The target was a bacterial acylphosphatase.

Target sequence: MSDYDSKIIRKQIRVYGSVQGVGFRYRTEHAAESVGATGWVRNDPDGSVFMEIQGTEEQIDRVFAMVSQGTYVNIEKMDAKSIPVVEDERGFHTRESLGDFWGLWHR

Starting antibody Fv (heavy-chain residues marked H:, light-chain L:, target residues unprefixed; each chain numbered sequentially): VH: EVKLVESGGDLVKPGGSLKLSCAASGFDFEFSWMSWVRQTPDKRLEWVATINTDGSNTYYPDSVKGRFTISRDNAKNTLYLQMSSLKSEDTAMYYCARNLLVISPSSGYWGQGTTVTVSS VL: DIELTQSPSSLTVTAGEKVTMSCKSSQSLNLSDSDENYLTWYQQKPGQPPKLLIYWATERASGVPDRFTGSGSGRDFTLTISSVQAEDLAVYYCQNHSFTKSTFGAGTKLELK

Backbone model:
């Protein structure tokens, strides 16, 4: 508790490495739901995984601790950006690239 | 309170081997990325190795790759560094460190260190 | 690979003075479309391990006094101590980090007259 900020934040994150075809999206969805973080994750054509994730610093940290496990997952690089909180967001979902395009439209 | 206690440092001859241990307490070790960082006699800091939460991924600079192996035993809350083919330039204080956050891999917590001296 | 150059290598000041020290990177530490700088400052007092001071270039770690301020972006980063106190006698290191690599500067030694 003492190491974490308790306010709700939202991060836009792109993850590079051996992260597609290895269950990364599924693990992210499962981890986020288990800790109460909200948002979405998708695979992009360049081989990266792209997400928006919302929660406390502790919740987000736990998601990444959980998804960085596994023999075939290898995170090489991560770009992170703070973005505005989305009020009343529920759940964490997998998206297709087209679904994400429509999500950006309704911001 | 986060505590990291290194042990196993010793005087060894060039070409020798040594295994360092780091006992961890006061945090969820199994959910933390861990690192070894060394401080050479001229006081320079050098990153040595990083390991993810379950040991499925390990990372090393070229200077130690192939000679050092980082590992962990989550049941014992212990981090290890197996060193082989030791050289005089490996002489240093070796620190065990815990990442501050997974998304911010700064070394947020450091042990007191254990001294390795490689000398003929 | 990224190199970090700290200057000056050593400073001698009087208690209460403002101190500024520099860390310069051979490459930009801002990633495209990212607002987080991957630059960390550590304080190492004599006989102690390093201690986290500032992360992401500007964020003070828990318990770090307000007199410590991190600033800068891209290639040029600064640690400022607004009014140096006796307990600030230490070597200060900057670090660039990623999940797969890490590099430290050579340090700036702060001494008091």
């Amino acid at each position: 508790m003492s190491d974490y900020d308790s306010k709700i934040i939202r991060k836009q994150i792109r993850v590079y490495g051996s992260v597609q075809g290895v269950g990364f999206r599924y693990r992210t969805e499962h981890a986020a739901e288990s800790v109460g973080a909200t948002g979405w994750v998708r695979n992009d054509p360049d081989g990266s995984v792209f997400m928006e994730i919302q929660g406390t610093e502790e919740q987000i940290d736990r998601v990444f601790a959980m998804v960085s496990q596994g023999t075939y997952v290898n995170i090489e690089k991560m770009d992170a950006k703070s973005i505005p909180v989305v009020e009343d967001e529920r759940g964490f979902h997998t998206r297709e690239s087209l679904g994400d395009f429509w999500g950006l439209w309704h911001r | 309170e986060v505590k990291l206690v290194e042990s196993g440092g010793d005087l060894v001859k060039p070409g020798g081997s040594l295994k360092l241990s780091c006992a961890a307490s006061g945090f969820d070790f199994e959910f933390s990325w861990m690192s070894w960082v060394r401080q050479t006699p001229d006081k320079r800091l050098e990153w040595v190795a990083t390991i993810n939460t379950d040991g499925s991924n390990t990372y090393y600079p070229d200077s130690v790759k192939g000679r050092f192996t980082i590992s962990r035993d989550n049941a014992k809350n212990t981090l290890y560094l197996q060193m082989s083919s030791l050289k005089s330039e490996d002489t240093a204080m070796y620190y065990c460190a815990r990442n501050l956050l997974v998304i911010s891999p700064s070394s947020g917590y450091w042990g007191q260190g254990t001294t390795v001296t490689v000398s003929s | 690979d990224i190199e970090l150059t700290q200057s000056p290598s050593s400073l001698t000041v009087t208690a209460g003075e403002k101190v500024t020290m520099s860390c310069k990177s051979s490459q930009s530490l801002n990633l495209s479309d990212s607002d987080e700088n991957y630059l960390t400052w550590y304080q190492q007092k004599p006989g102690q391990p390093p201690k986290l001071l500032i992360y992401w270039a500007t964020e003070r770690a828990s318990g770090v006094p307000d007199r410590f301020t991190g600033s800068g972006s891209g290639r040029d980063f600064t640690l400022t101590i607004s009014s140096v106190q006796a307990e600030d006698l230490a070597v200060y290191y900057c670090q660039n980090h990623s999940f797969t690599k890490s590099t430290f500067g050579a340090g700036t030694k702060l001494e008091l007259k």

Nothing was measured in a lab: the structures were computed, and each effect was called from a model's assessment of the interface.

The first trial was H:S107K+L:S32N. H:S107, in CDR-H3, had no stable contact, and L:S32, in CDR-L1, only grazed D79. Predicted binding went up, and this variant became the template, the best design so far and the base for further replacements. H:K107 lay against D3 and Y4 and hydrogen-bonded to the D3 backbone, while L:N32 bonded to Y16. A long, positive side chain probably suited the target's acidic N-terminus, though either replacement could have helped.

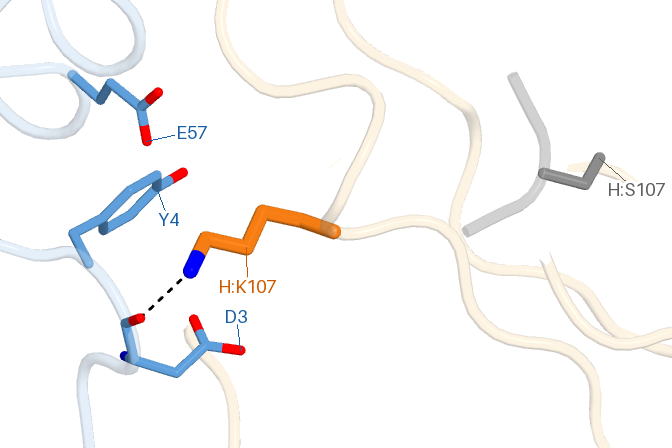
H:S107K near D3, Y4 and E57, with the old side chain gray, the new one orange and target residues blue. Each close-up shows one of several predicted models, with close polar atoms joined by dashes; the text goes by what most predictions agree on, which may be fewer bonds.

Next came H:V102P+H:K107L+L:L31K+L:D33H. H:V102 had rested on M78, H:K107 on D3 and Y4, and L:L31 on K77 and D79, while L:D33 brushed K81. The verdict on modelled binding was much worse. No reliable pose emerged, leaving the cause open, although proline removes a backbone hydrogen-bond donor and leucine lacks lysine's charge.

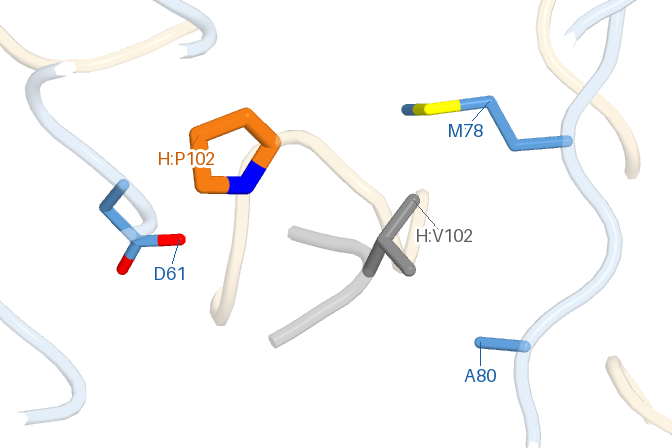
H:V102P overlaid on the template's pose, near D61, M78 and A80.

H:T53S+H:N57K altered CDR-H2, where H:T53 had touched A65 and bonded to Q69, and H:N57 had bonded to the V73 backbone. The variant was expected to bind more strongly and became the template. H:S53 kept the Q69 bond and added one to the A65 backbone. H:K57 reached the backbone of S68, G70 and V73, plausibly because its amine suited the carbonyls exposed where a target helix ended.

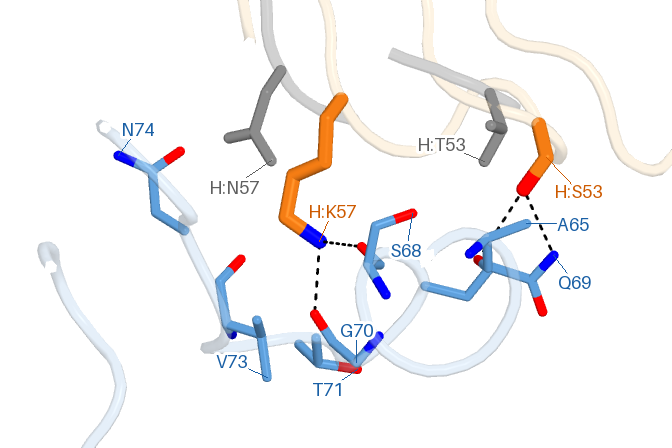
H:N57K and H:T53S with A65, S68, Q69, G70 and V73.

In H:R98I+H:K107R, the old arginine had skimmed D3 and Y4, and the lysine had held both. The pair compromised predicted affinity and was dropped. H:R107 bonded to Y4 and formed a salt bridge with D61, but gave up D3, and H:I98 made no lasting contact. Losing positive charge near D3 may have outweighed the new bridge.

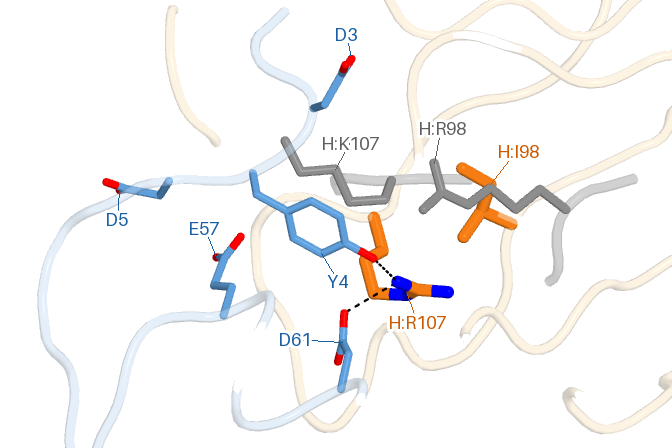
H:K107R and H:R98I with D3, Y4, E57 and D61.

The following trial was H:F31Y+H:S104D+L:N32S+L:D33F. H:F31, in CDR-H1, had leaned on R62 and A65, and H:S104 had bonded to D61. L:N32 no longer held a contact, and L:D33 just reached K81. Computed affinity improved, making this the template. L:F33 spread across Q12, R14, F50, D79 and A80, H:Y31 met Y4, E58 and R62, and L:S32 bonded to Y16. Covering the target's sheet with an aromatic ring may have offset both placing H:D104 near the like-charged E57 and losing a salt bridge between H:D28 and R62.

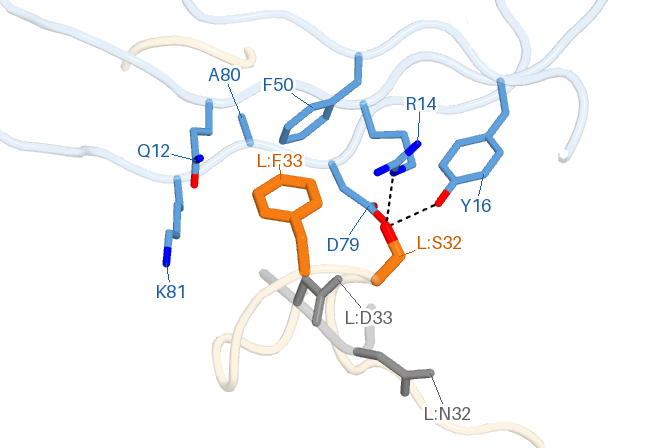
L:D33F and L:N32S with Q12, R14, Y16, F50 and D79.

H:Y31F+H:K57N+L:F33D+L:T100V restored three starting residues and changed CDR-L3. H:Y31 had contacted Y4, E58 and R62, H:K57 the helix end, and L:F33 the sheet, while L:T100 had bonded to the E76 backbone. Predicted binding fell sharply, with no dependable pose. The starting design had accommodated all three restored residues, so their combination with later changes, or valine's lack of a hydroxyl, may have mattered.

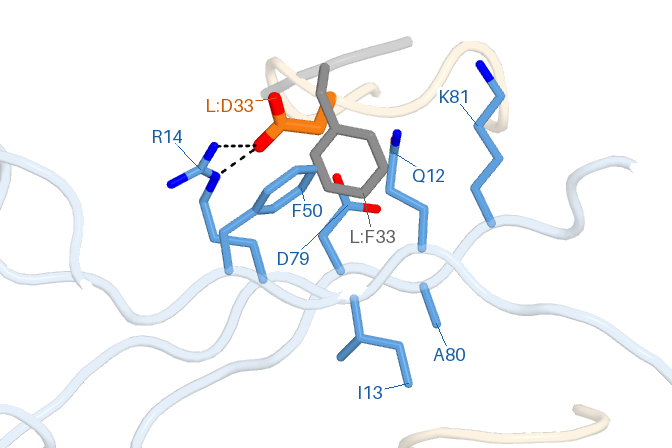
L:F33D beside Q12, R14, F50 and D79.

H:F27M+H:N52T+H:S53M+L:S32D replaced residues that had bonded to M1 through the backbone, bonded to S68, touched A65 and bonded to Y16, respectively. Modelled binding was judged far worse, and the antibody could not be placed with confidence. Methionine may have crowded the helix at H:53, where smaller serine and threonine had fitted, but that change was never isolated.

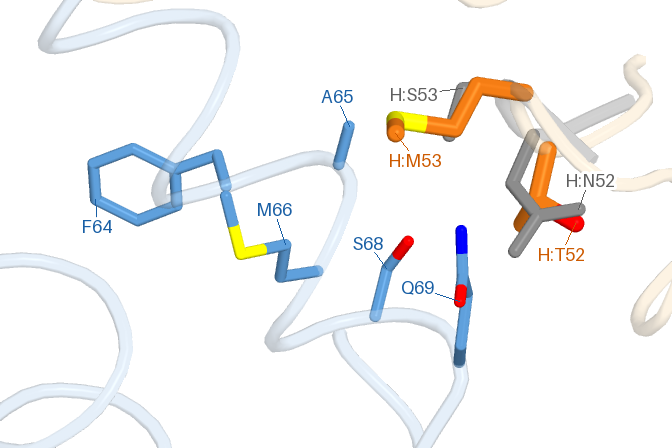
H:S53M and H:N52T overlaid on the template's pose, near A65, S68 and Q69.

In H:K57Q+L:S98R, the lysine had bonded to S68, G70 and V73, and the serine had lightly touched E76, K77 and M78. The variant was expected to bind far more weakly than the template and gave no trustworthy pose. Neutral glutamine may have held the carbonyls less well, or arginine may have been too bulky and positive beside K77.

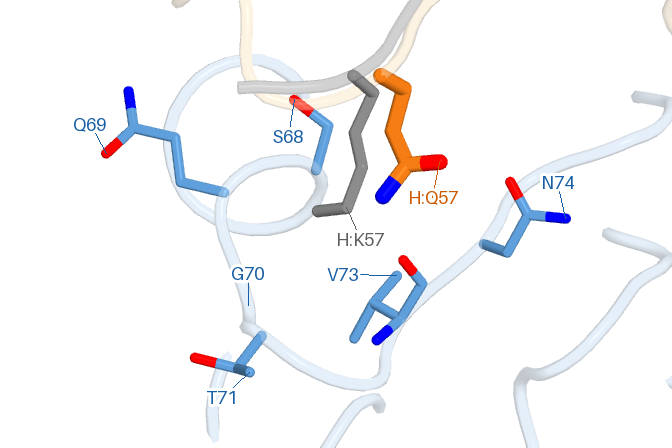
H:K57Q overlaid on the template's pose, near S68, G70 and V73.

H:Y31N+H:S56A exchanged the ring lying on Y4, E58 and R62, and a serine at the fringe of S68 and Q69. The replacements reduced predicted affinity. H:N31 touched only R62 and A65, H:A56 had no stable contact, and H:D28 lost S2 and Y4. The smaller residue at H:31 probably loosened the hold on the N-terminus, despite new bonds from CDR-H2.

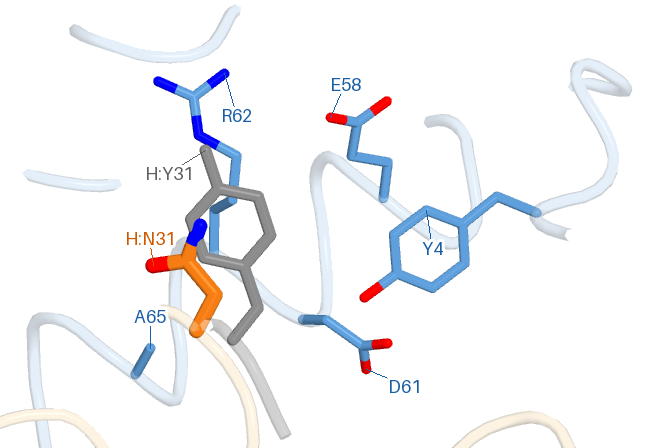
H:Y31N with Y4, E58, R62 and A65.

L:L31H+L:S32R+L:S34D+L:T100H changed residues that had engaged D79, Y16, K81 and the E76 backbone, respectively. Computed affinity was greatly diminished. L:H31 added a bond to the A80 backbone, and L:D34 stayed on K81. L:R32 kept Y16 and formed a salt bridge with D46 but sat against positive R14, while L:H100 merely grazed I75. That repulsion and the lost E76 bond were plausible costs.

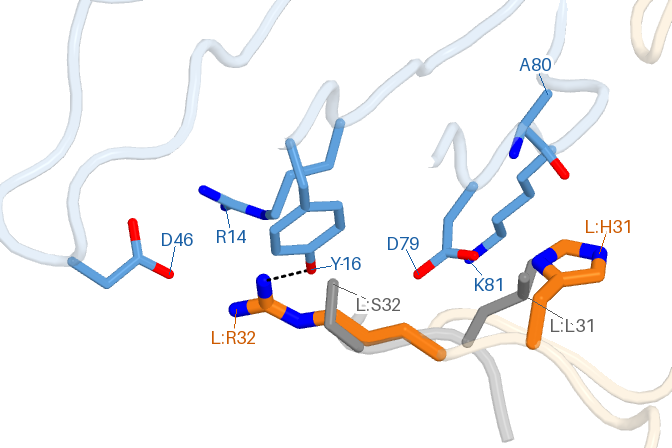
L:S32R and L:L31H with R14, Y16, D46, D79 and A80.

Then came H:G26L+H:Y59L. The glycine had brushed M1, S2 and D3, and the tyrosine had bonded to N74 and the I75 backbone. Predicted binding went down. Neither leucine kept a contact, and nearby bonds to M1 and S2 disappeared. Leucine could not supply tyrosine's hydroxyl and may also have restricted the backbone at H:26.

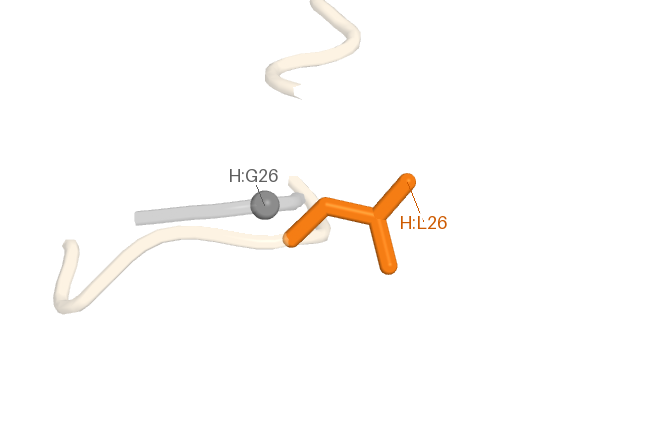
H:G26L, with no target residue close enough to draw.

In H:D28E+H:L101P+H:V102Y+L:S34L, H:D28 had bonded to S2 and touched Y4, H:L101 had skimmed D61, H:V102 had rested on M78, and L:S34 on K81. The modelled verdict was much weaker binding. H:E28 lost S2 and H:P101 had no firm contact. H:Y102 reached I13, F64, M78 and A80, and L:L34 spread over the sheet, but L:F33 lost Q12 and D79. The extra bulk may have displaced useful packing, or proline may have distorted CDR-H3.

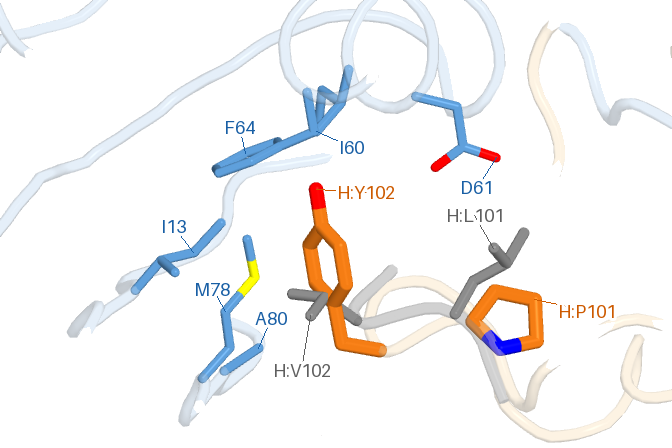
H:V102Y and H:L101P with I13, D61, F64 and M78.

H:L100R+H:I103L+H:S106D+L:E36K followed. H:L100 and H:S106 had lacked stable contacts, and L:E36 had grazed A80 and K81. H:I103 had packed against K11, E57, I60 and D61, with its backbone bonded to K11. The variant was expected to bind more tightly and became the template. H:L103 retained only the backbone bond, L:K36 bonded to the A80 backbone, and H:R100 and H:D106 made no consistent contact. Added positive charge may have suited the acidic surface, but the contacts explained little.

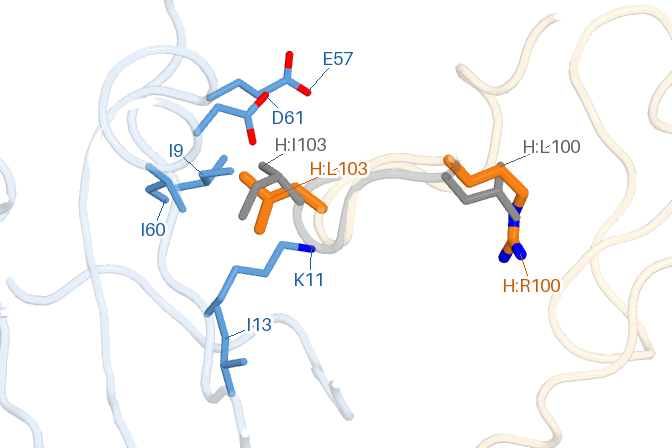
H:I103L and H:L100R near K11, E57, I60 and D61.

In L:F33D+L:K36E+L:H97F+L:T100N, the ring had covered Q12, F50, D79 and K81, the lysine and threonine had bonded to the A80 and E76 backbones, and the histidine had no regular partner. The set severely compromised predicted affinity. L:D33 only brushed R14, L:E36 shifted to K81, L:F97 stayed unengaged, and L:N100 touched E76 without bonding. L:S34 also lost its bonds to D79, suggesting that CDR-L1 had loosened from the sheet.

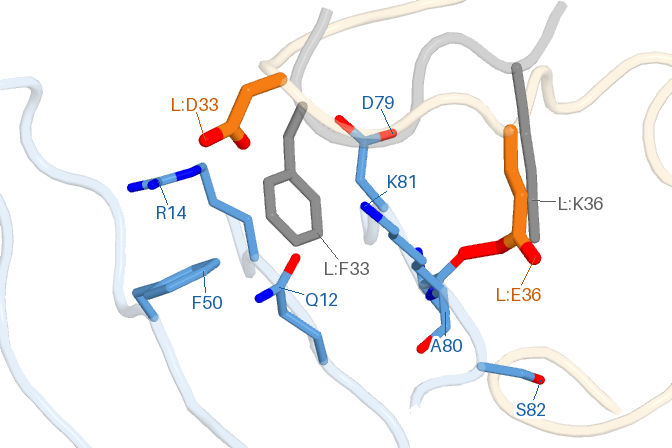
L:F33D and L:K36E with R14, F50, D79, A80 and K81.

H:E30R+L:K101R replaced residues in CDR-H1 and CDR-L3 that had no stable target contact. Computed affinity improved, and the variant became the template. Neither arginine gained a partner, so direct contacts did not explain the result. A more positive CDR-H1 might have complemented the acidic target from a distance.

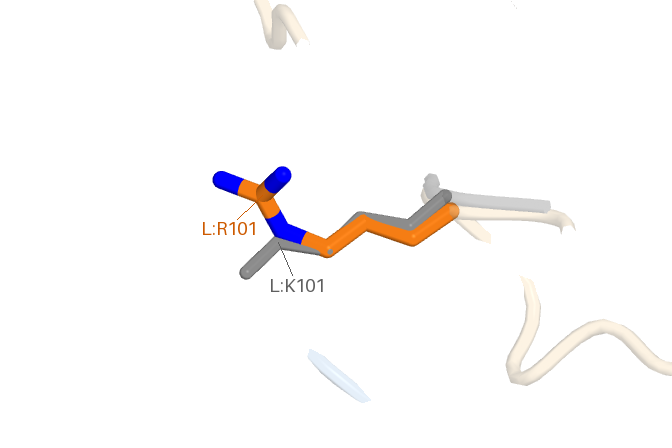
L:K101R, with no target residue close enough to draw.

In H:F27N+H:Y31Q+L:S34I+L:T100I, H:F27 had skimmed the N-terminus and H:Y31 had lain on Y4, D61 and R62. L:S34 had bonded to D79, and L:T100 to the E76 backbone. Predicted binding dropped steeply, and no convincing pose remained. Removing two rings and two hydroxyls together offered several possible causes.

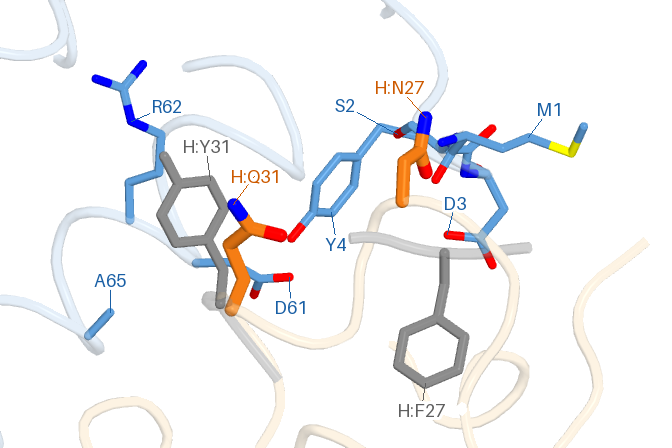
H:Y31Q and H:F27N overlaid on the template's pose, near D3, Y4, D61 and R62.

The best design was therefore the template reached with H:E30R+L:K101R, which had a confidently modelled interface and far better predicted binding than the start. It also carried H:F31Y+H:T53S+H:N57K+H:L100R+H:I103L+H:S104D+H:S106D+H:S107K+L:D33F+L:E36K.

Final sequence: VH: EVKLVESGGDLVKPGGSLKLSCAASGFDFRYSWMSWVRQTPDKRLEWVATINSDGSKTYYPDSVKGRFTISRDNAKNTLYLQMSSLKSEDTAMYYCARNRLVLDPDKGYWGQGTTVTVSS VL: DIELTQSPSSLTVTAGEKVTMSCKSSQSLNLSFSDKNYLTWYQQKPGQPPKLLIYWATERASGVPDRFTGSGSGRDFTLTISSVQAEDLAVYYCQNHSFTRSTFGAGTKLELK

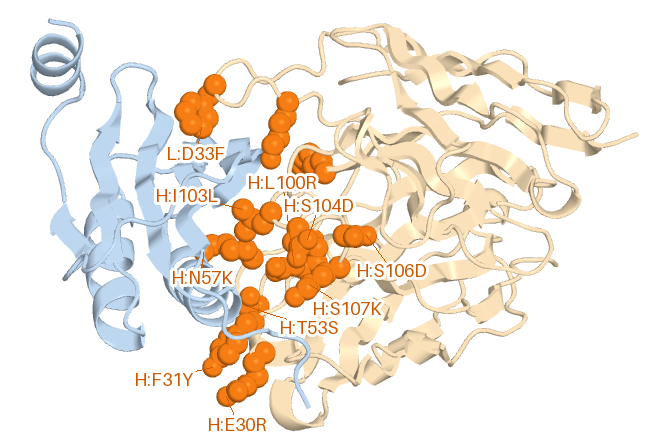
The final complex, with the target pale blue, the binder pale orange and changed side chains as orange spheres.

The predictions favored positive side chains facing the target's acidic patch: in the final model, H:R98 formed a salt bridge with D3, H:R100 with E57 and D61, and H:K107 with E57. They also favored lysine at H:57 for the backbone of S68, G70 and V73, tyrosine at H:31 against Y4 and R62, and a small residue at H:53 beside A65. Along the sheet, the preferred arrangement put aromatic rings at L:33 over F50 and at L:99 over I75 and M78, with compact H:V102 also on M78. Hydroxyl-bearing H:Y59, L:S34 and L:T100 supplied hydrogen bonds to the stretch from N74 to D79.

The predictions disfavored variants that removed those hydroxyls or the rings at H:31 and L:33, put proline in CDR-H3, or set arginine against R14, even when new contacts appeared. Because every trial combined replacements, these preferences remained inferences about individual positions.